Designing a minibinder for a DUF538 family protein

The target is a DUF538 family protein from Pentapetalae: MAEKEGAIVKKGHEEGLKMALSLLEEYQLPAGLLPLADVIEVGFVKTTGYMWILQTKKVEHSFKMISKLVSYGAEITGYVEKKRIKKLKGVKAKELMLWPPVGDISVDDSPTGKIHFKSLAGITKTFPVEAFAAGQKGSRGATIKLSPCGGTSSTENCKSVDNMKSDNATATEL

The starting binder is: NSEEELELFSSKEGRLLIESSIIYMREVKRNIRKNDGGISDEELRKYLKKILKDAFESPEELSEKEIDYIIDKVMNQ

The predicted pose of the binder on its target:
């Protein structure tokens, strides 16, 4: 894989998760942005920013502050740069009953406190960065097996959440 | 293809899925035209169809008839 040449690779959950969190911090992205569960490996190519994450299975995580359900696949890839992940693959954010793939995540340079998720369709949804701080609920939603929000089963619903109040005309806030 | 022929209209979940898809795809159409006001209807339809297929966990969740129904509804808005 040419994209992986020169990568630093960490294998196993503890080392992989440490590396993923370290990358988020280094590139000024929120620490709770990638609520990974059983990590197999994480790799990063510093010269290009290419990152890949392998985990044993898909994780669906509910960000309670913004009432959003986001799916993190068994393989996630993207190009990390300061305050941004480009060409993101493996992440989908639920809209109504659909799961549009997210292609780009970016944090404003300052002081707005906003983070933007842009789907592959070009639609941008904007949220407060604090919704993605470490420890935000992730511990409960990340206990994974309990993905009541549409993981495997039982779901019931994240529908209480509301993406319906979208206001997309302006690079919307949540 | 009428609404009576689509299997998804015979269940509550299917109706919600079709309705959700129409709502989401109308927003996609508005965004595309905002960014490319000269796009032809033919090209827009092709692009909307691809985007709709990408927005499911499995590409087989909707039949081609259901996809065409949704896109027809979206194009007539």

Every structure and binding outcome here comes from computation rather than experiment.

How would binding shift if the binder took on aspartate in place of Glu27, glutamine in place of Asn31 and glycine in place of Asp54? It would probably weaken greatly. Glu27, on the first helix, forms a salt bridge with target Lys125, which the shorter aspartate loses. Positions 27 and 31 also loosen against target Ile123, and glycine barely reaches target Pro101. The starting binder remains the working design.

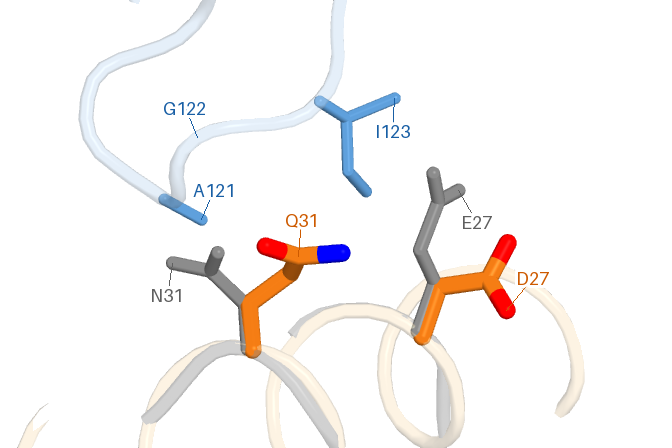
Gln31 and Asp27 (orange) and the old side chains (gray, from the old binder laid onto the new pose) appear with target Ala121, Gly122 and Ile123 (blue). Dashes in these pictures mark polar contacts in a single prediction; the description keeps to bonds found in a majority of the models.

If we put tyrosine in place of Glu13, do we lose affinity? No, predicted affinity is about the same. Glutamate only grazes target Met97, while the ring packs against it, apparently to little benefit. The replacement is not kept.

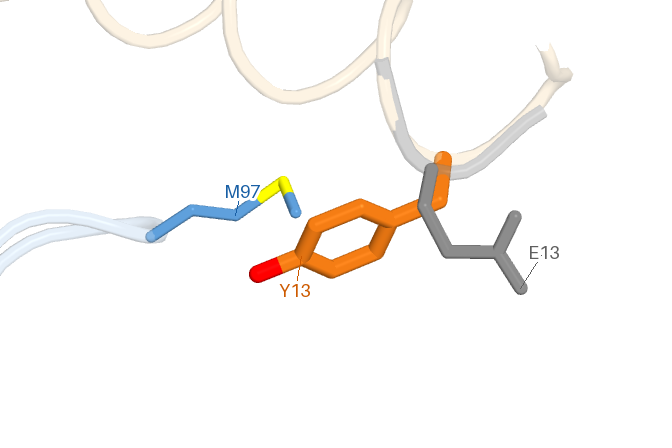
Tyrosine in place of Glu13, with target Met97.

What happens to complex formation with valine in place of Ile23, phenylalanine in place of Tyr24 and tyrosine in place of Glu27? It is predicted to be strongly disfavoured, and no reliable bound structure emerges. The original residues cover target Glu95, Leu96, Leu98, Pro100, Ile123 and Lys125. Tyrosine cannot supply Glu27's charge, but this step cannot single out a cause.

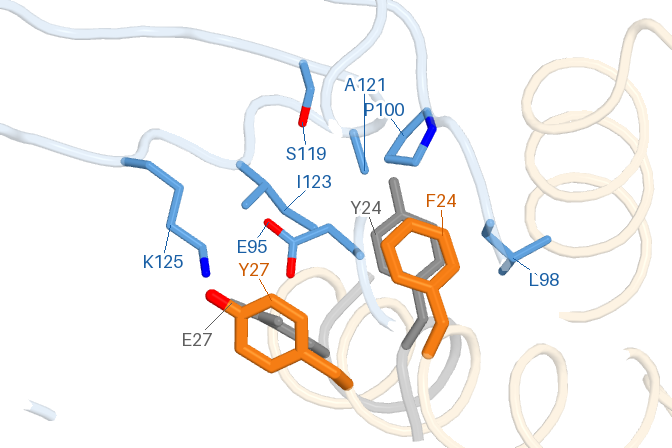
Phenylalanine in place of Tyr24 and tyrosine in place of Glu27, with target Leu98, Pro100, Ile123 and Lys125.

Would ordering alanine in place of Tyr24 give a better binder? No, a far worse one is predicted, with no dependable placement on the target. The ring lies against target Glu95, Leu98 and Pro100, a surface that a methyl group presumably cannot cover. Since nothing else changes, Tyr24 emerges as a likely anchor.

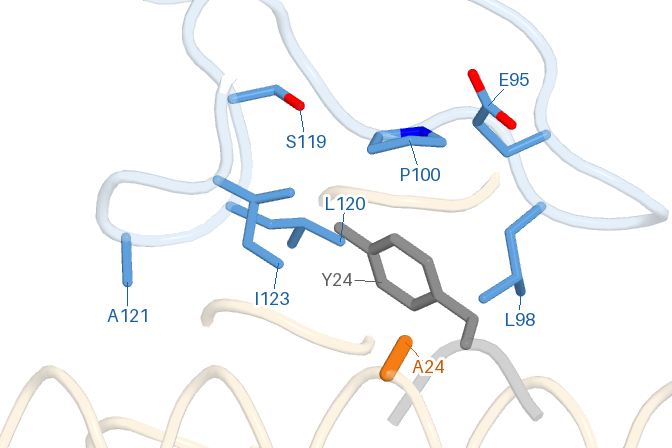
Alanine in place of Tyr24, with target Glu95, Leu98 and Pro100.

How is binding affected by glycine in place of Leu17, glutamine in place of Ser21 and phenylalanine in place of Asn31? Very negatively, according to the prediction, which leaves the binder's position uncertain. The original residues touch target Met97, Leu98 and Ile123, respectively. Glycine may destabilise the first helix, and the larger side chains may crowd the interface.

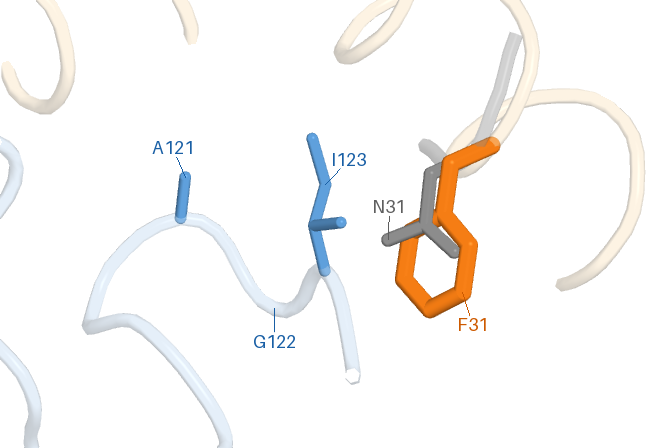
Phenylalanine in place of Asn31, with target Ala121, Gly122 and Ile123.

Could isoleucine in place of Glu13, alanine in place of Leu17 and methionine in place of Asp54 weaken the interaction? Unlikely; it should stay similar. Ile13 makes no lasting contact, Ala17 only brushes target Met97, and binder Phe56 loses its backbone hydrogen bond to target Lys92. Met54, however, packs against target Leu120 as well as Pro101, perhaps offsetting those losses. The working design is unchanged.

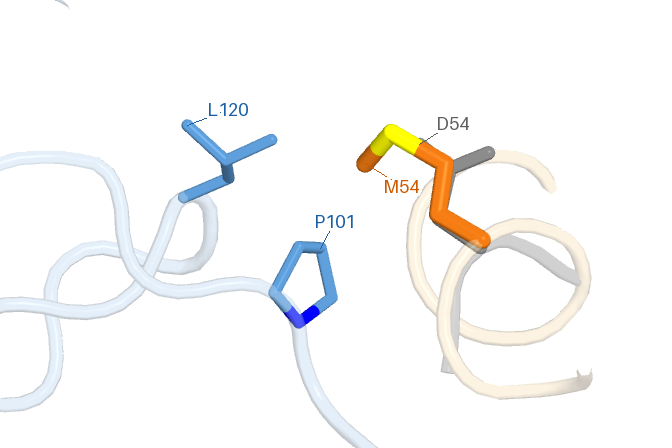
Methionine in place of Asp54, with target Pro101 and Leu120.

How would binding shift with leucine in place of Asn31, threonine in place of Ala55 and tryptophan in place of Glu57? It would likely weaken sharply, and the modelled complex is unreliable. Besides Asn31's contact with target Ile123, this step puts a binder loop at risk: Ala55 makes a backbone hydrogen bond with target Trp99, and Glu57 pairs with target Lys58. Branched or bulky residues might distort that fit.

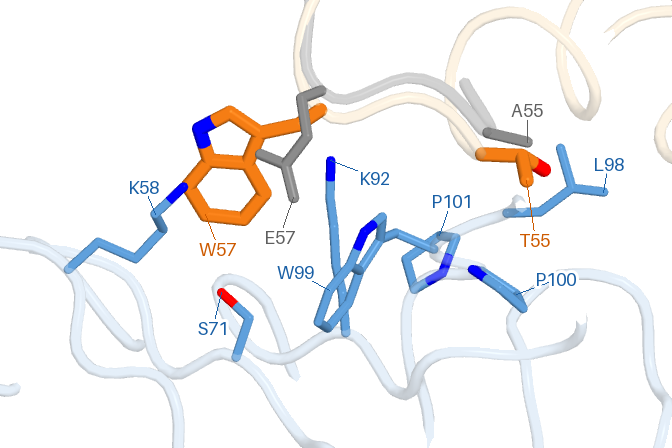
Tryptophan in place of Glu57 and threonine in place of Ala55, with target Lys58, Leu98 and Trp99.

If we put histidine in place of Ile51, do we lose affinity? No, we are predicted to gain it. Both side chains, on the second helix, pack against target Ala121, so the contacts do not explain the gain. A flat, more polar ring may simply suit this target loop better. His51 enters the working design.

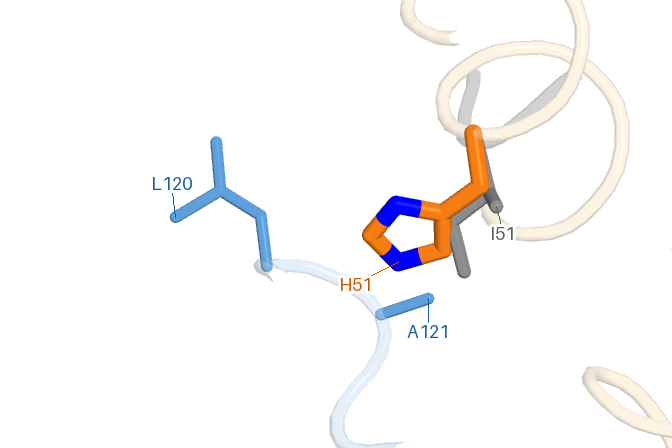
Histidine in place of Ile51, with target Leu120 and Ala121.

What do tryptophan in place of Leu16, glycine in place of Glu27 and methionine in place of Ala55 do to complex formation? It is predicted to be heavily disfavoured. Trp16 packs against target Leu96 and Met97, and Met55 adds target Pro100. But the salt bridge to target Lys125 disappears, and binder Ser20 and Ile23 lose their packing on target Met97 and Leu96, respectively. The first helix appears to sit less well, and nothing is kept.

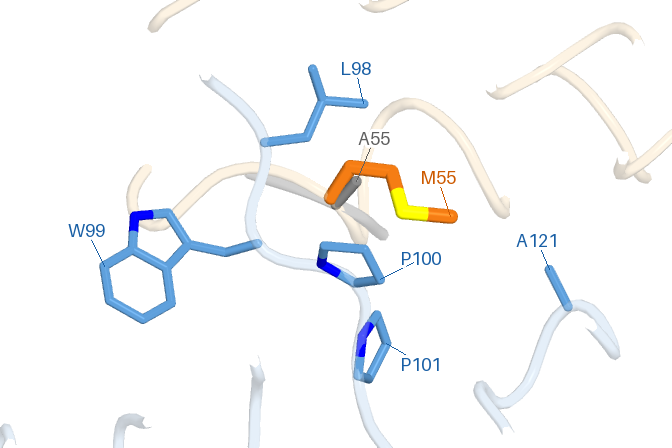
Methionine in place of Ala55, with target Leu98, Trp99 and Pro100.

Would ordering methionine in place of Leu16, methionine in place of Ala55 and glutamine in place of Glu57 give a better binder? Yes, a better one is predicted. Met16 settles against target Met97, which leucine by now only grazes. Met55 reaches target Pro100 while keeping its backbone hydrogen bond to Trp99. Gln57 trades the salt bridge with target Lys58 for packing there and a hydrogen bond to target Ser71. Being neutral may also help near target Glu60. Although binder Asn31 loses a hydrogen bond to target Ala121, all three replacements join the working design, with the credit unresolved.

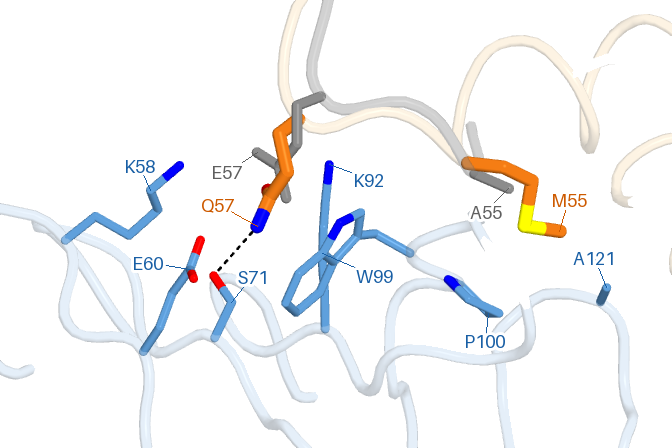
Glutamine in place of Glu57 and methionine in place of Ala55, with target Lys58, Ser71, Trp99 and Pro100.

How is binding affected by asparagine in place of Ser21, aspartate in place of Glu27 and alanine in place of Val28? It is predicted to suffer badly, with no trustworthy bound arrangement. Ser21 touches target Leu98, Glu27 reaches target Ile123 and Lys125, and Val28 rests on target Ala121. Shortening the last two plausibly loosens the helix from that part of the target.

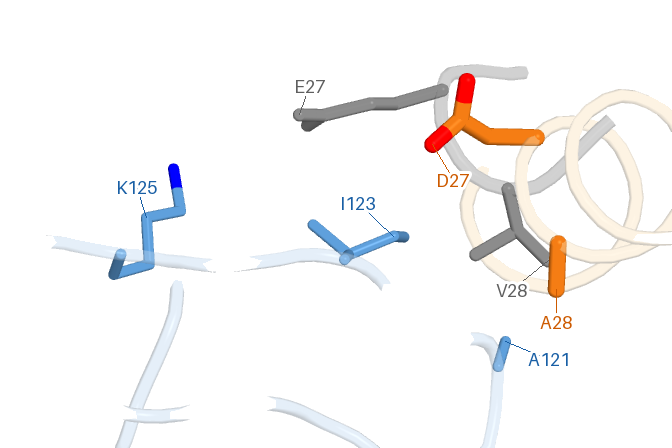
Aspartate in place of Glu27 and alanine in place of Val28, with target Ala121, Ile123 and Lys125.

Could tyrosine in place of Leu17, isoleucine in place of Val28 and methionine in place of Gln57 weaken the interaction? Yes, it likely weakens it greatly. Position 17 moves from target Met97 to Leu98, while binder Ser21 and Phe56 lose contact with that leucine, suggesting that the ring intrudes. Ile28 still meets target Ala121. Met57 keeps glutamine's packing but loses the hydrogen bond to target Ser71. The working design stands.

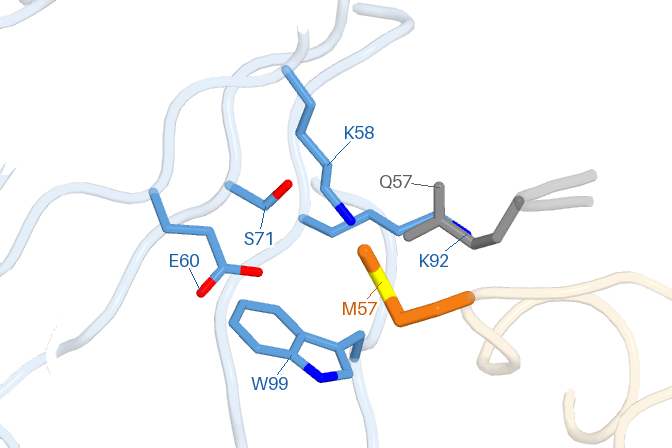
Methionine in place of Gln57, with target Lys58, Ser71 and Trp99.

How would binding shift with valine in place of Ile23, phenylalanine in place of Glu27 and lysine in place of Gln57? It would probably fall steeply. Lys57 gains a salt bridge with target Glu60, but Phe27 forfeits the one with target Lys125. Val23 no longer reaches target Leu96, and binder Ser20 and Ser21 lose their packing too. The losses along the first helix seem to outweigh the new charge pair.

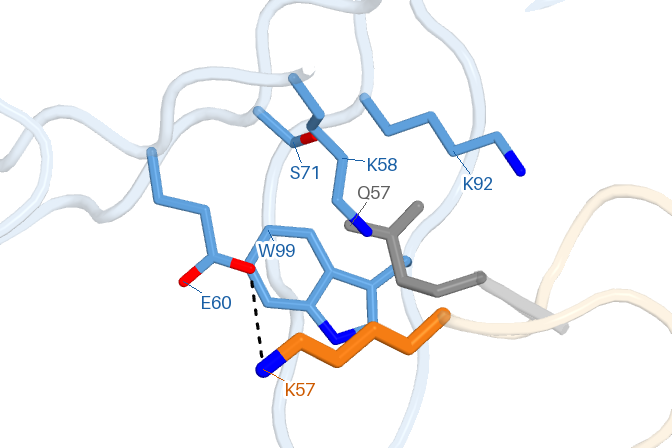
Lysine in place of Gln57, with target Lys58, Glu60 and Trp99.

If we put leucine in place of Ile22, leucine in place of Asp54 and valine in place of Ile70, do we lose affinity? No, a gain is expected, and all three enter the working design. Only Leu54 steadily touches the target, offering Pro101 a nonpolar partner instead of a charged one. Binder Ser20 and Tyr47 gain hydrogen bonds to the backbones of target Met97 and Ala121, and binder Val28 reaches target Ile123, although Ser21's packing and Gln57's bond to target Ser71 lapse. Positions 22 and 70 could contribute by adjusting how the helices fit together.

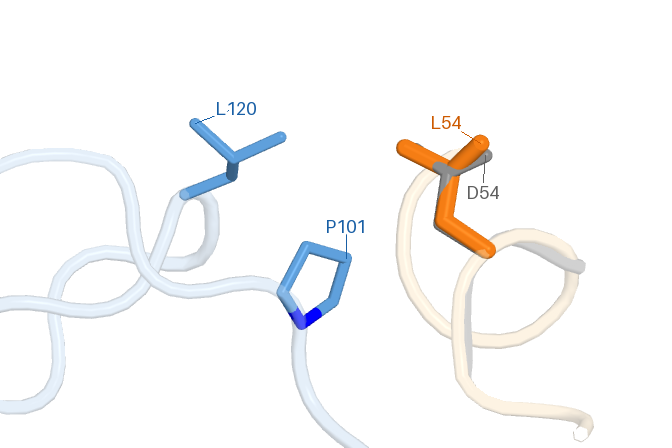
Leucine in place of Asp54, with target Pro101 and Leu120.

What does tryptophan in place of Gln57 do to complex formation? It is predicted to be disfavoured. The ring spreads over target Lys58, Ser71, Lys92 and Trp99, but glutamine's hydrogen bond, now to target Glu60, is lost. Binder Leu52 and Met55 also lose packing on target Leu98 and Trp99, respectively, so the bulk may displace its neighbours. Gln57 stays.

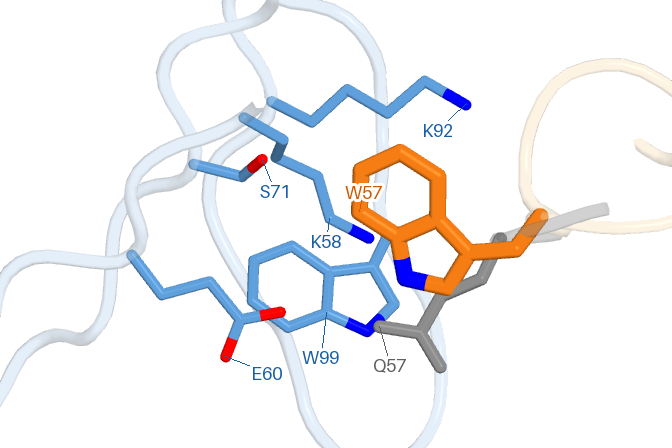
Tryptophan in place of Gln57, with target Lys58, Glu60, Lys92 and Trp99.

The best design carries Met16, Leu22, His51, Leu54, Met55, Gln57 and Val70, and is predicted to bind far better than the starting binder, with a confidently modelled interface: NSEEELELFSSKEGRMLIESSLIYMREVKRNIRKNDGGISDEELRKYLKKHLKLMFQSPEELSEKEIDYVIDKVMNQ

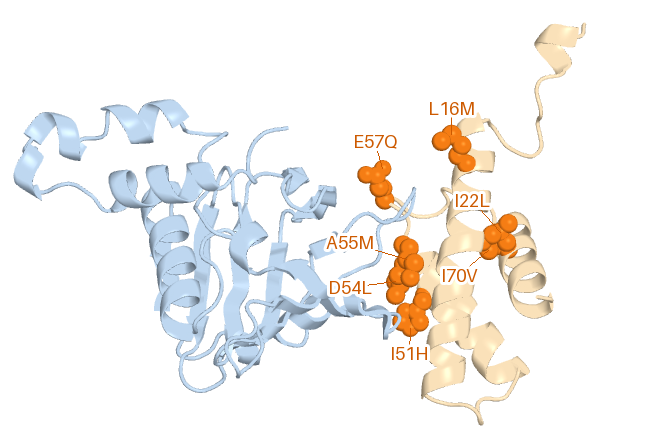
The final complex, with the target pale blue, the binder pale orange and side chains that differ from the start as orange spheres.

The predictions favour a binder that covers the target's largely nonpolar loop from Leu96 to Pro101 and holds the stretch from Leu120 to Lys125. On the binder's first helix, they favour the ring of Tyr24 over target Leu98 and Pro100, and the length and charge of Glu27 opposite target Lys125. Moderate nonpolar side chains at 16, 17, 23 and 28, with small polar Ser20 and Asn31, complete that face. Further along, they favour histidine at 51 beside target Ala121, leucine at 54 and methionine at 55 against the target prolines, and neutral, polar glutamine at 57, with the backbones of 55 and 56 bonded to target Trp99 and Lys92.

They argue against stripping the ring from position 24 or putting tryptophan at 57. Replacing Glu27 also looks risky, though it is only ever tried alongside other replacements. Only the changes at 13, 24, 51 and 57 are tested alone, so the other preferences are less certain.